# Mutating a minibinder against phytanoyl-CoA dioxygenase

The target is a bacterial phytanoyl-CoA dioxygenase.

Target sequence: MPKVLTKKQIKQYHDEGFVFPIRIMSKDEALAIAAKIENAEKLYPEEMHAENRNNLHLSFSFLDKLVHNKVVVDVMEDLLGPDLALWATVMFIKEPSSEHYVSWHQDATYMGMNANRFATPWISLSTCNRETGCMTMIPGNHLQEILSHEDTFDNDNILTRGQVIKNVDESLGVDLILEPGEMSIHSGTVVHASKPNRSNNRRVGFALQSYMPPDIKQVVGKNIWTHVRGKQRSDPDGMTLDRPKYDMDPNTVAQRKIANKNLARILYKDSDLKRNY

Starting binder sequence: MELTLSEEDYRELRALIRESMRRGRGSYSDFLEIIRDYWKRKHGIDATEDQAEDLFAMMLSAFMSSQ

A model of the two together, with the target as the first chain:
């Protein structure tokens, strides 16, 4: 029996590759977290730099609490089973009137895993709509094999390495409109993108990318995982990342540097373009 | 020794890496060489390969594949 999701929501996820919206906290709680993010940007500009927004849950305990939020984890168990680890987190901020966009892609292209049965909650900490540059998903494409990606060199495309899927029928797209405190969940193979933020307000999303069961293995590069629930992973060598005891815990700040170096290697060290397709 | 990036370092290295990619030199090794050459030229320090990897990891924009 599912803990939080309805049978209809679970079916939608499996049929379409995503499900939304899912309320995980109040609007006011989400806006308070956004305010904590802004304060951390001021106090720790090197740790939370605009160019360095990966794995912030290791540096800030208030973000770690989102990774382990009971509603989030119960929802992920409903989709993936009782044994869960987290691969990484990514903070996605689109500044007001930004030209930044994310091209059409599938997450599995970048992650170097042996299987695609993983899922990513995306927590909205601001208003997320068409004007602010919400995500757009192509329903059902996640059931297909990974599509060809091509490199681009457009400075406004903020997708890592600038890779893009060509010939996507955008008329099939579903805009993921979310209020602060809601999340969406998408599969590793669903085709998605986002458009520029044309509003006067920041768009802030926190991606928990991605929860997966322990049978899914890293085959490109190496990663050390955050343990979340159930059976602990045996790879690599039974190691997991620690949880921060407080904001800027030196132990987990140091582990973040290691995790981010591992992430860079996964994303770029195996950068033979032939391999991406 | 722990190296850090100034705002000028971010801007300069991003431009150098983008230009290298435009010329068809987009391997990880190419990026590390760019960082090490820049660091010696700008700061007078022979960064190790490991230090260059640290610097590159500090330059990762948000991992956008989940967005």
């Amino acid at each position: 029996m599912p803990k939080v999701l309805t049978k209809k929501q679970i079916k939608q996820y499996h049929d379409e590759g995503f499900v939304f919206p899912i309320r995980i906290m109040s609007k006011d709680e989400a806006l308070a977290i956004a305010a904590k993010i802004e304060n951390a940007e001021k106090l720790y500009p090197e740790e939370m730099h605009a160019e360095n927004r990966n794995n912030l849950h290791l540096s800030f305990s208030f973000l770690d609490k989102l990774v382990h939020n009971k509603v989030v984890v119960d929802v992920m168990e409903d989709l993936l089973g009782p044994d869960l680890a987290l691969w990484a987190t990514v903070m996605f901020i689109k500044e007001p009137s930004s030209e930044h966009y994310v091209s059409w892609h599938q997450d599995a292209t970048y992650m170097g895993m042996n299987a695609n049965r993983f899922a990513t909650p995306w927590i909205s900490l601001s208003t997320c709509n068409r004007e602010t540059g919400c995500m757009t998903m192509i329903p059902g494409n996640h059931l297909q094999e990974i599509l060809s990606h091509e490199d681009t060199f457009d400075n406004d495309n903020i997708l890592t390495r600038g890779q893009v899927i060509k010939n996507v029928d955008e008329s099939l797209g579903v805009d993921l409109i979310l209020e602060p405190g809601e999340m969406s969940i998408h599969s590793g193979t669903v085709v998605h993108a986002s458009k520029p933020n044309r509003s006067n307000n920041r768009r802030v999303g926190f991606a928990l990318q991605s929860y997966m069961p322990p049978d899914i293995k890293q085959v490109v590069g190496k990663n050390i995982w955050t343990h979340v629930r159930g059976k602990q992973r045996s790879d690599p060598d039974g190691m997991t990342l620690d949880r921060p005891k407080y904001d800027m815990d030196p132990n987990t700040v140091a582990q973040r540097k290691i995790a981010n170096k591992n992430l860079a290697r996964i994303l770029y060290k195996d950068s033979d373009l032939k391999r991406n397709y | 020794m722990e190296l850090t990036l100034s705002e000028e370092d971010y801007r300069e290295l991003r431009a150098l890496i983008r230009e290298s990619m435009r010329r068809g030199r987009g391997s990880y090794s190419d990026f590390l060489e760019i960082i090490r050459d820049y660091w010696k030229r700008k700061h007078g320090i022979d960064a190790t390969e490991d230090q260059a990897e640290d610097l590159f990891a500090m330059m990762l924009s948000a991992f956008m594949s989940s967005q």

All structures and outcomes here are computed rather than measured, so read every effect on binding as a prediction.

## Round 1: p.Ser65Phe

What happens when p.Ser65Phe puts an aromatic ring in the binder's C-terminal loop? Predicted affinity increases, and this variant becomes the current lead.

Ser65 touches target Tyr110 and makes a backbone hydrogen bond to His105. Phenylalanine gives up that bond, keeps Tyr110 and reaches target Trp87, Val90, Met111 and Gln209, while binder Met64 gains contact with target Leu263. Covering this largely hydrophobic patch probably outweighs the lost bond.

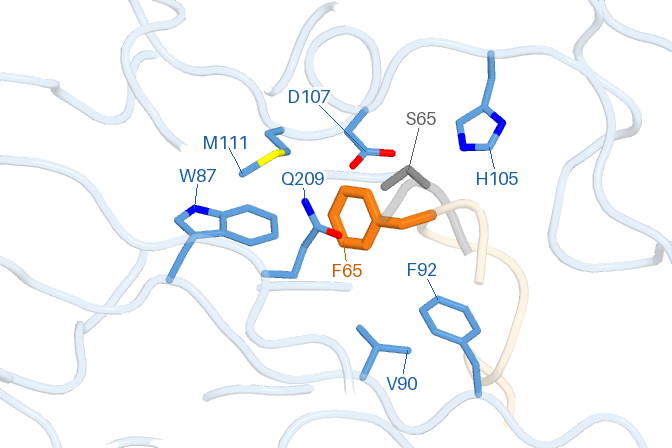
The p.Ser65Phe site, with the old side chain gray, the new one orange, and target residues including Trp87, Val90 and Met111 blue. Dashes in these pictures mark polar contacts in a single prediction; some don't hold up in repeat predictions, and the text doesn't count them.

## Round 2: p.Gln67Ser

Does shortening the binder's terminal residue with p.Gln67Ser matter? The design ranks about the same, so the current lead keeps Gln67.

Serine retains contact with target Phe92 and Met135 but exchanges hydrogen bonds to Trp122 and Ser194 for a backbone bond to Arg203. Binder Met21 and Ser66 also lose contact with target Phe153 and Val102, respectively. The tail seems able to settle in different ways at little cost.

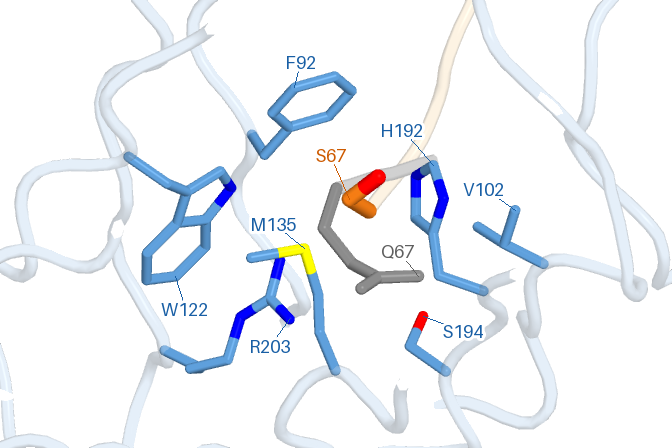
The p.Gln67Ser mutation beside target Phe92, Trp122, Met135, Ser194 and Arg203.

## Round 3: p.Leu60Thr

How does helix 3 respond to the smaller, more polar side chain of p.Leu60Thr? Predicted affinity holds roughly steady, and Leu60 stays.

Leucine lies against target Leu263, Ala264 and Tyr268, and its backbone bonds to that of Glu51. Of these partners threonine keeps only Ala264, but it hydrogen-bonds to target Asn54, and binder Ala57 meets target Lys261. The new interactions may offset the lost ones.

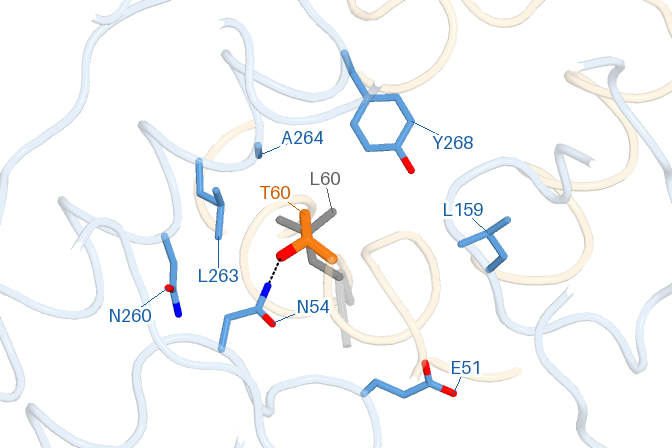
Target Glu51, Asn54, Leu263, Ala264 and Tyr268 around p.Leu60Thr.

## Round 4: p.Glu7Met

What follows when p.Glu7Met replaces an acid in helix 1 with a flexible nonpolar chain? The variant ranks far worse and is dropped.

Glu7 both rests against target His49 and hydrogen-bonds to it, whereas methionine keeps the contact without the bond. Binder Tyr28 also loses target Arg265. New hydrogen bonds from binder Tyr10 to target Glu51 and binder Asp50 to target Lys261 do not compensate, suggesting that the carboxylate matters.

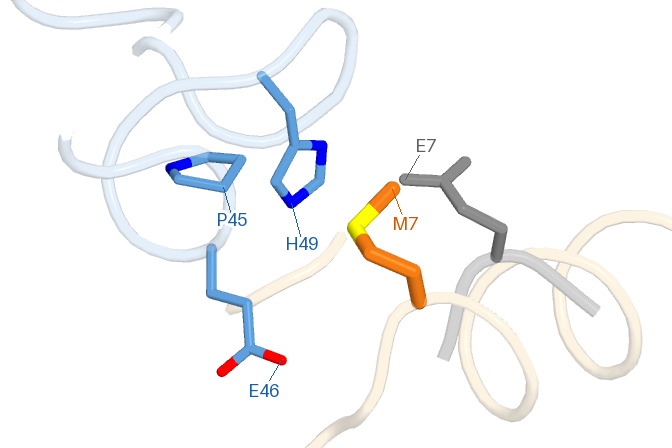
The p.Glu7Met mutation near target Pro45, Glu46 and His49.

## Round 5: p.Glu53Asp

If p.Glu53Asp keeps the charge in helix 3 but shortens its reach, what changes? This design is expected to be a far weaker binder, so Glu53 remains.

Glu53 lies along target Lys261 and forms a salt bridge with Arg265. Aspartate may be too short to do the same, but the variant cannot be placed reliably on the target, so its contacts are unknown.

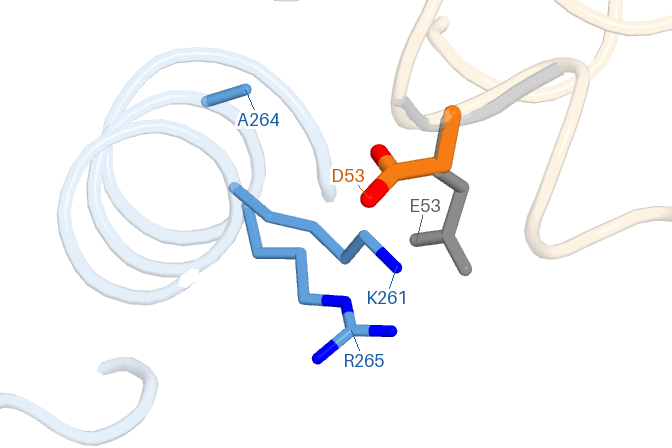
The p.Glu53Asp variant laid onto the earlier design's pose, with target Lys261, Ala264 and Arg265.

## Round 6: p.Phe63Gln

What comes of trading a ring for an amide in helix 3 through p.Phe63Gln? The modelled interface deteriorates sharply, and the current lead keeps Phe63.

Phe63 sits against target Tyr268. Glutamine is plausibly a poor substitute in that aromatic pairing, although no dependable pose emerges to confirm this.

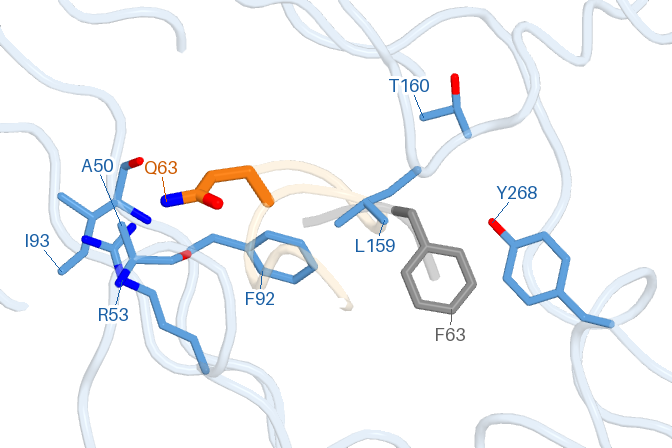
The p.Phe63Gln variant overlaid on the earlier design's pose, near target Phe92, Thr160 and Tyr268.

## Round 7: p.Phe65Glu

How does a negative charge in the C-terminal loop, from p.Phe65Glu, fare? Predicted affinity decreases greatly, and Phe65 is retained.

The ring's contacts with target Trp87, Val90, Tyr110, Met111 and Gln209 disappear, and glutamate finds no lasting partner. Binder Tyr28, Phe63 and Met64 lose packing too. A carboxylate is costly to remove from water, which probably makes it unsuited to this patch.

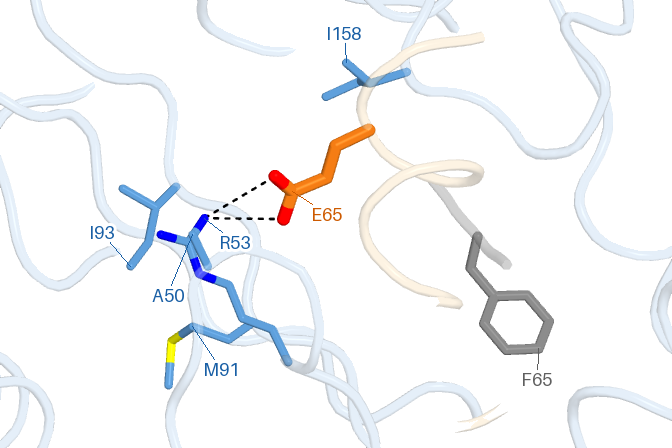
The p.Phe65Glu site with the old binder laid onto the new pose, showing target Arg53, Met91, Ile93 and Ile158.

## Round 8: p.Met64Asn

What does p.Met64Asn do by making the neighboring loop position polar? The ranking is essentially unchanged, and Met64 stays.

Methionine touches target Asn54, Val90, Leu263 and Leu267. With asparagine the binder shifts, and the new residue contacts target Asn157 and bonds to its backbone. Binder Ala62 gains target Glu51, while Phe63 leaves target Tyr268 and Phe65 leaves target Trp87 and Tyr110. The new arrangement apparently compensates, so those aromatic contacts may not be needed in every pose.

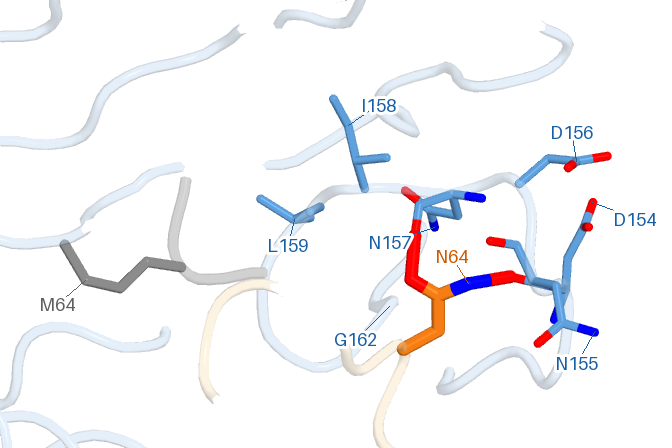
The p.Met64Asn site with the old binder laid onto the new pose, beside target Asp156, Asn157 and Ile158.

## Round 9: p.Phe31Ile

Where does p.Phe31Ile, which swaps a ring in helix 2 for a branched chain, leave the design? The modelled interface improves, and Ile31 joins Phe65 in the current lead.

Both side chains touch target Tyr268, so the local contact does not explain the gain. Elsewhere, binder Ala62 meets target Glu51, Phe65 meets target Phe92, and Gln67 hydrogen-bonds to target Asp107. The smaller residue may let the binder seat itself differently.

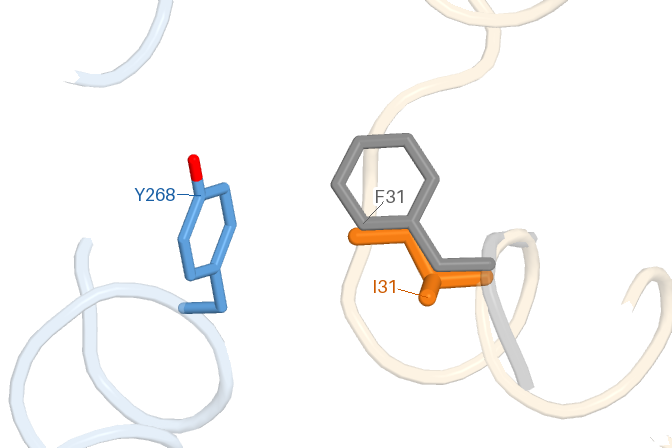
The p.Phe31Ile mutation next to target Tyr268.

## Round 10: p.Glu7Leu

What is the effect of a branched hydrophobic residue in helix 1, introduced by p.Glu7Leu? A much weaker binder is expected, and the mutation is discarded.

Like methionine, leucine touches target His49 without hydrogen-bonding to it. A new backbone bond from binder Asp50 to target Lys261 does not rescue the design. Simple contact with the histidine again seems insufficient.

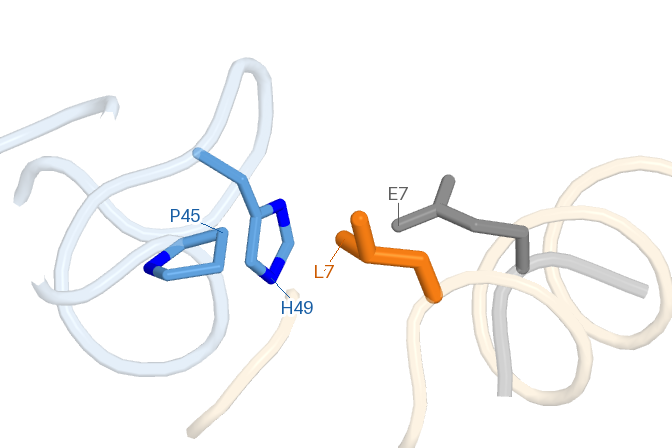
Target Pro45 and His49 beside p.Glu7Leu.

## Round 11: p.Arg18Glu

Does reversing a charge in helix 1 with p.Arg18Glu make a difference? Predicted affinity stays about level, and the current lead keeps Arg18.

Either residue only grazes target Asn155, which may be why the charge matters little. Binder Ser27 gains a hydrogen bond to target Asp272, while Ser61 loses its bond to target Asn54 and Arg14 loses packing against target Glu51.

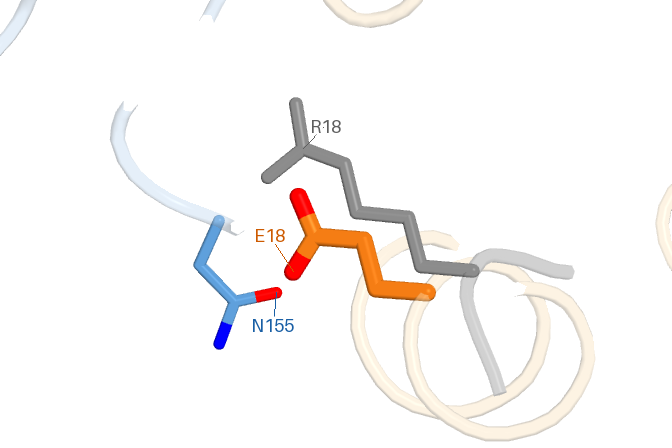
The p.Arg18Glu mutation near target Asn155.

## Round 12: p.Thr4His

What results when p.Thr4His places an imidazole ring in the N-terminal loop? The design ranks better and becomes the current lead.

Threonine hardly reaches target Glu46, whereas histidine lies against it and forms a hydrogen bond, a likely source of the gain. Meanwhile, binder Ser61 switches a hydrogen bond from target Asn54 to the backbone of Glu51, Phe63 loses a backbone bond to target Thr160, and Phe65 parts from target Phe92.

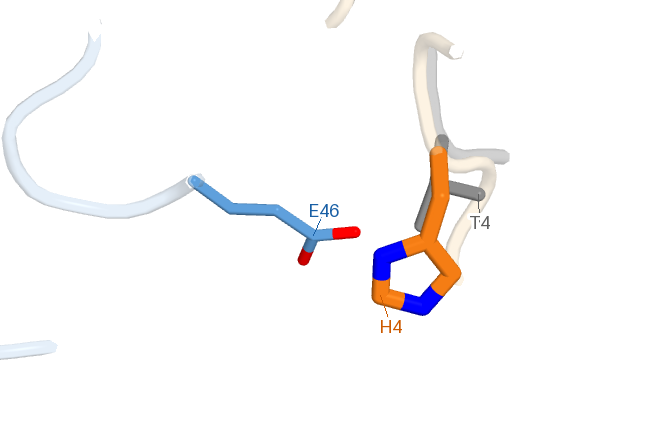
The p.Thr4His mutation with target Glu46.

## Round 13: p.Tyr10Trp

How does a larger aromatic group in helix 1, from p.Tyr10Trp, compare? The variant ranks alongside the current lead, which retains Tyr10.

Tryptophan preserves tyrosine's contacts with target His49 and Glu51 and adds Glu46. Hydrogen bonds also appear from binder Leu5 to target Glu46 and from Ser61 to target Asn54. The contacts leave unexplained why these additions bring no advantage.

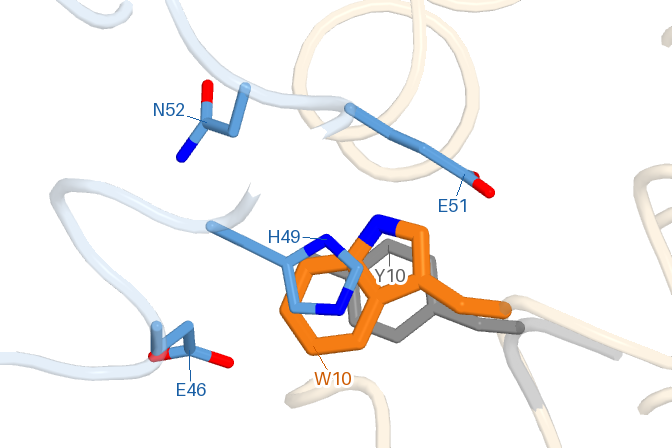
Target Glu46, His49, Glu51 and Asn52 around p.Tyr10Trp.

## Round 14: p.Glu7Gln

What if p.Glu7Gln removes the charge in helix 1 while keeping a similar shape? Predicted affinity decreases steeply, so Glu7 stays.

The hydrogen bond to target His49 vanishes, and glutamine holds no consistent contact with the target. Binder Ser61 trades a bond to the target Glu51 backbone for one to Asn54 and leans on Arg53. Since glutamine can hydrogen-bond yet fares poorly, as methionine and leucine do, the negative charge is probably important.

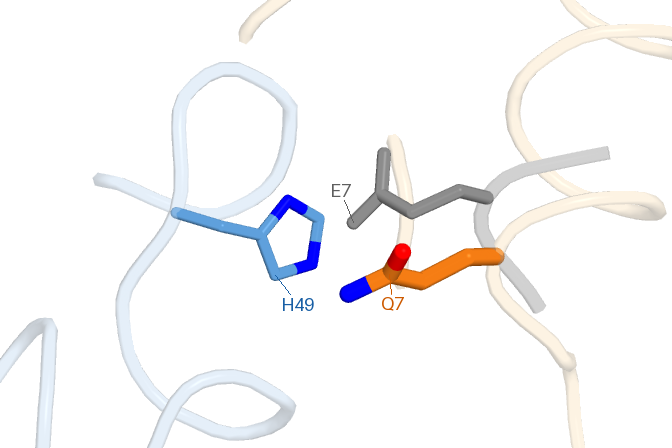
The p.Glu7Gln mutation beside target His49.

## What the target wants from a binder

The best design carries p.Thr4His, p.Phe31Ile and p.Ser65Phe. It ranks far better than the start, and its interface is predicted with confidence.

Final binder sequence: MELHLSEEDYRELRALIRESMRRGRGSYSDILEIIRDYWKRKHGIDATEDQAEDLFAMMLSAFMFSQ

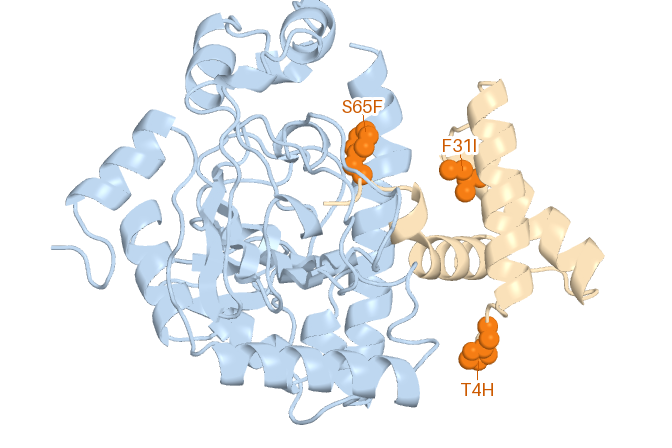
The whole final complex, with the target pale blue, the binder pale orange and side chains that differ from the start as orange spheres.

The predictions favor glutamate at binder position 7, facing target His49, and at position 53, facing target Arg265. At position 4 they favor histidine, which reaches target Glu46. Further salt bridges, untested by mutation, join binder Glu2 to target Lys257, Arg14 to target Glu51, and Asp50 and Asp54 to target Lys261.

Target Tyr268 gathers the binder's hydrophobic and aromatic Met21, Tyr28, Ile31, Phe56 and Phe63, with isoleucine preferred over phenylalanine at 31. At 65, phenylalanine is favored over serine and glutamate, although it is not among the final model's interface contacts, so its role there is uncertain.

Binder positions 10, 18, 60, 64 and 67 each tolerate the one alternative tried, without gain. The predictions argue against neutralizing Glu7, shortening Glu53, making Phe63 polar or putting an acid at position 65.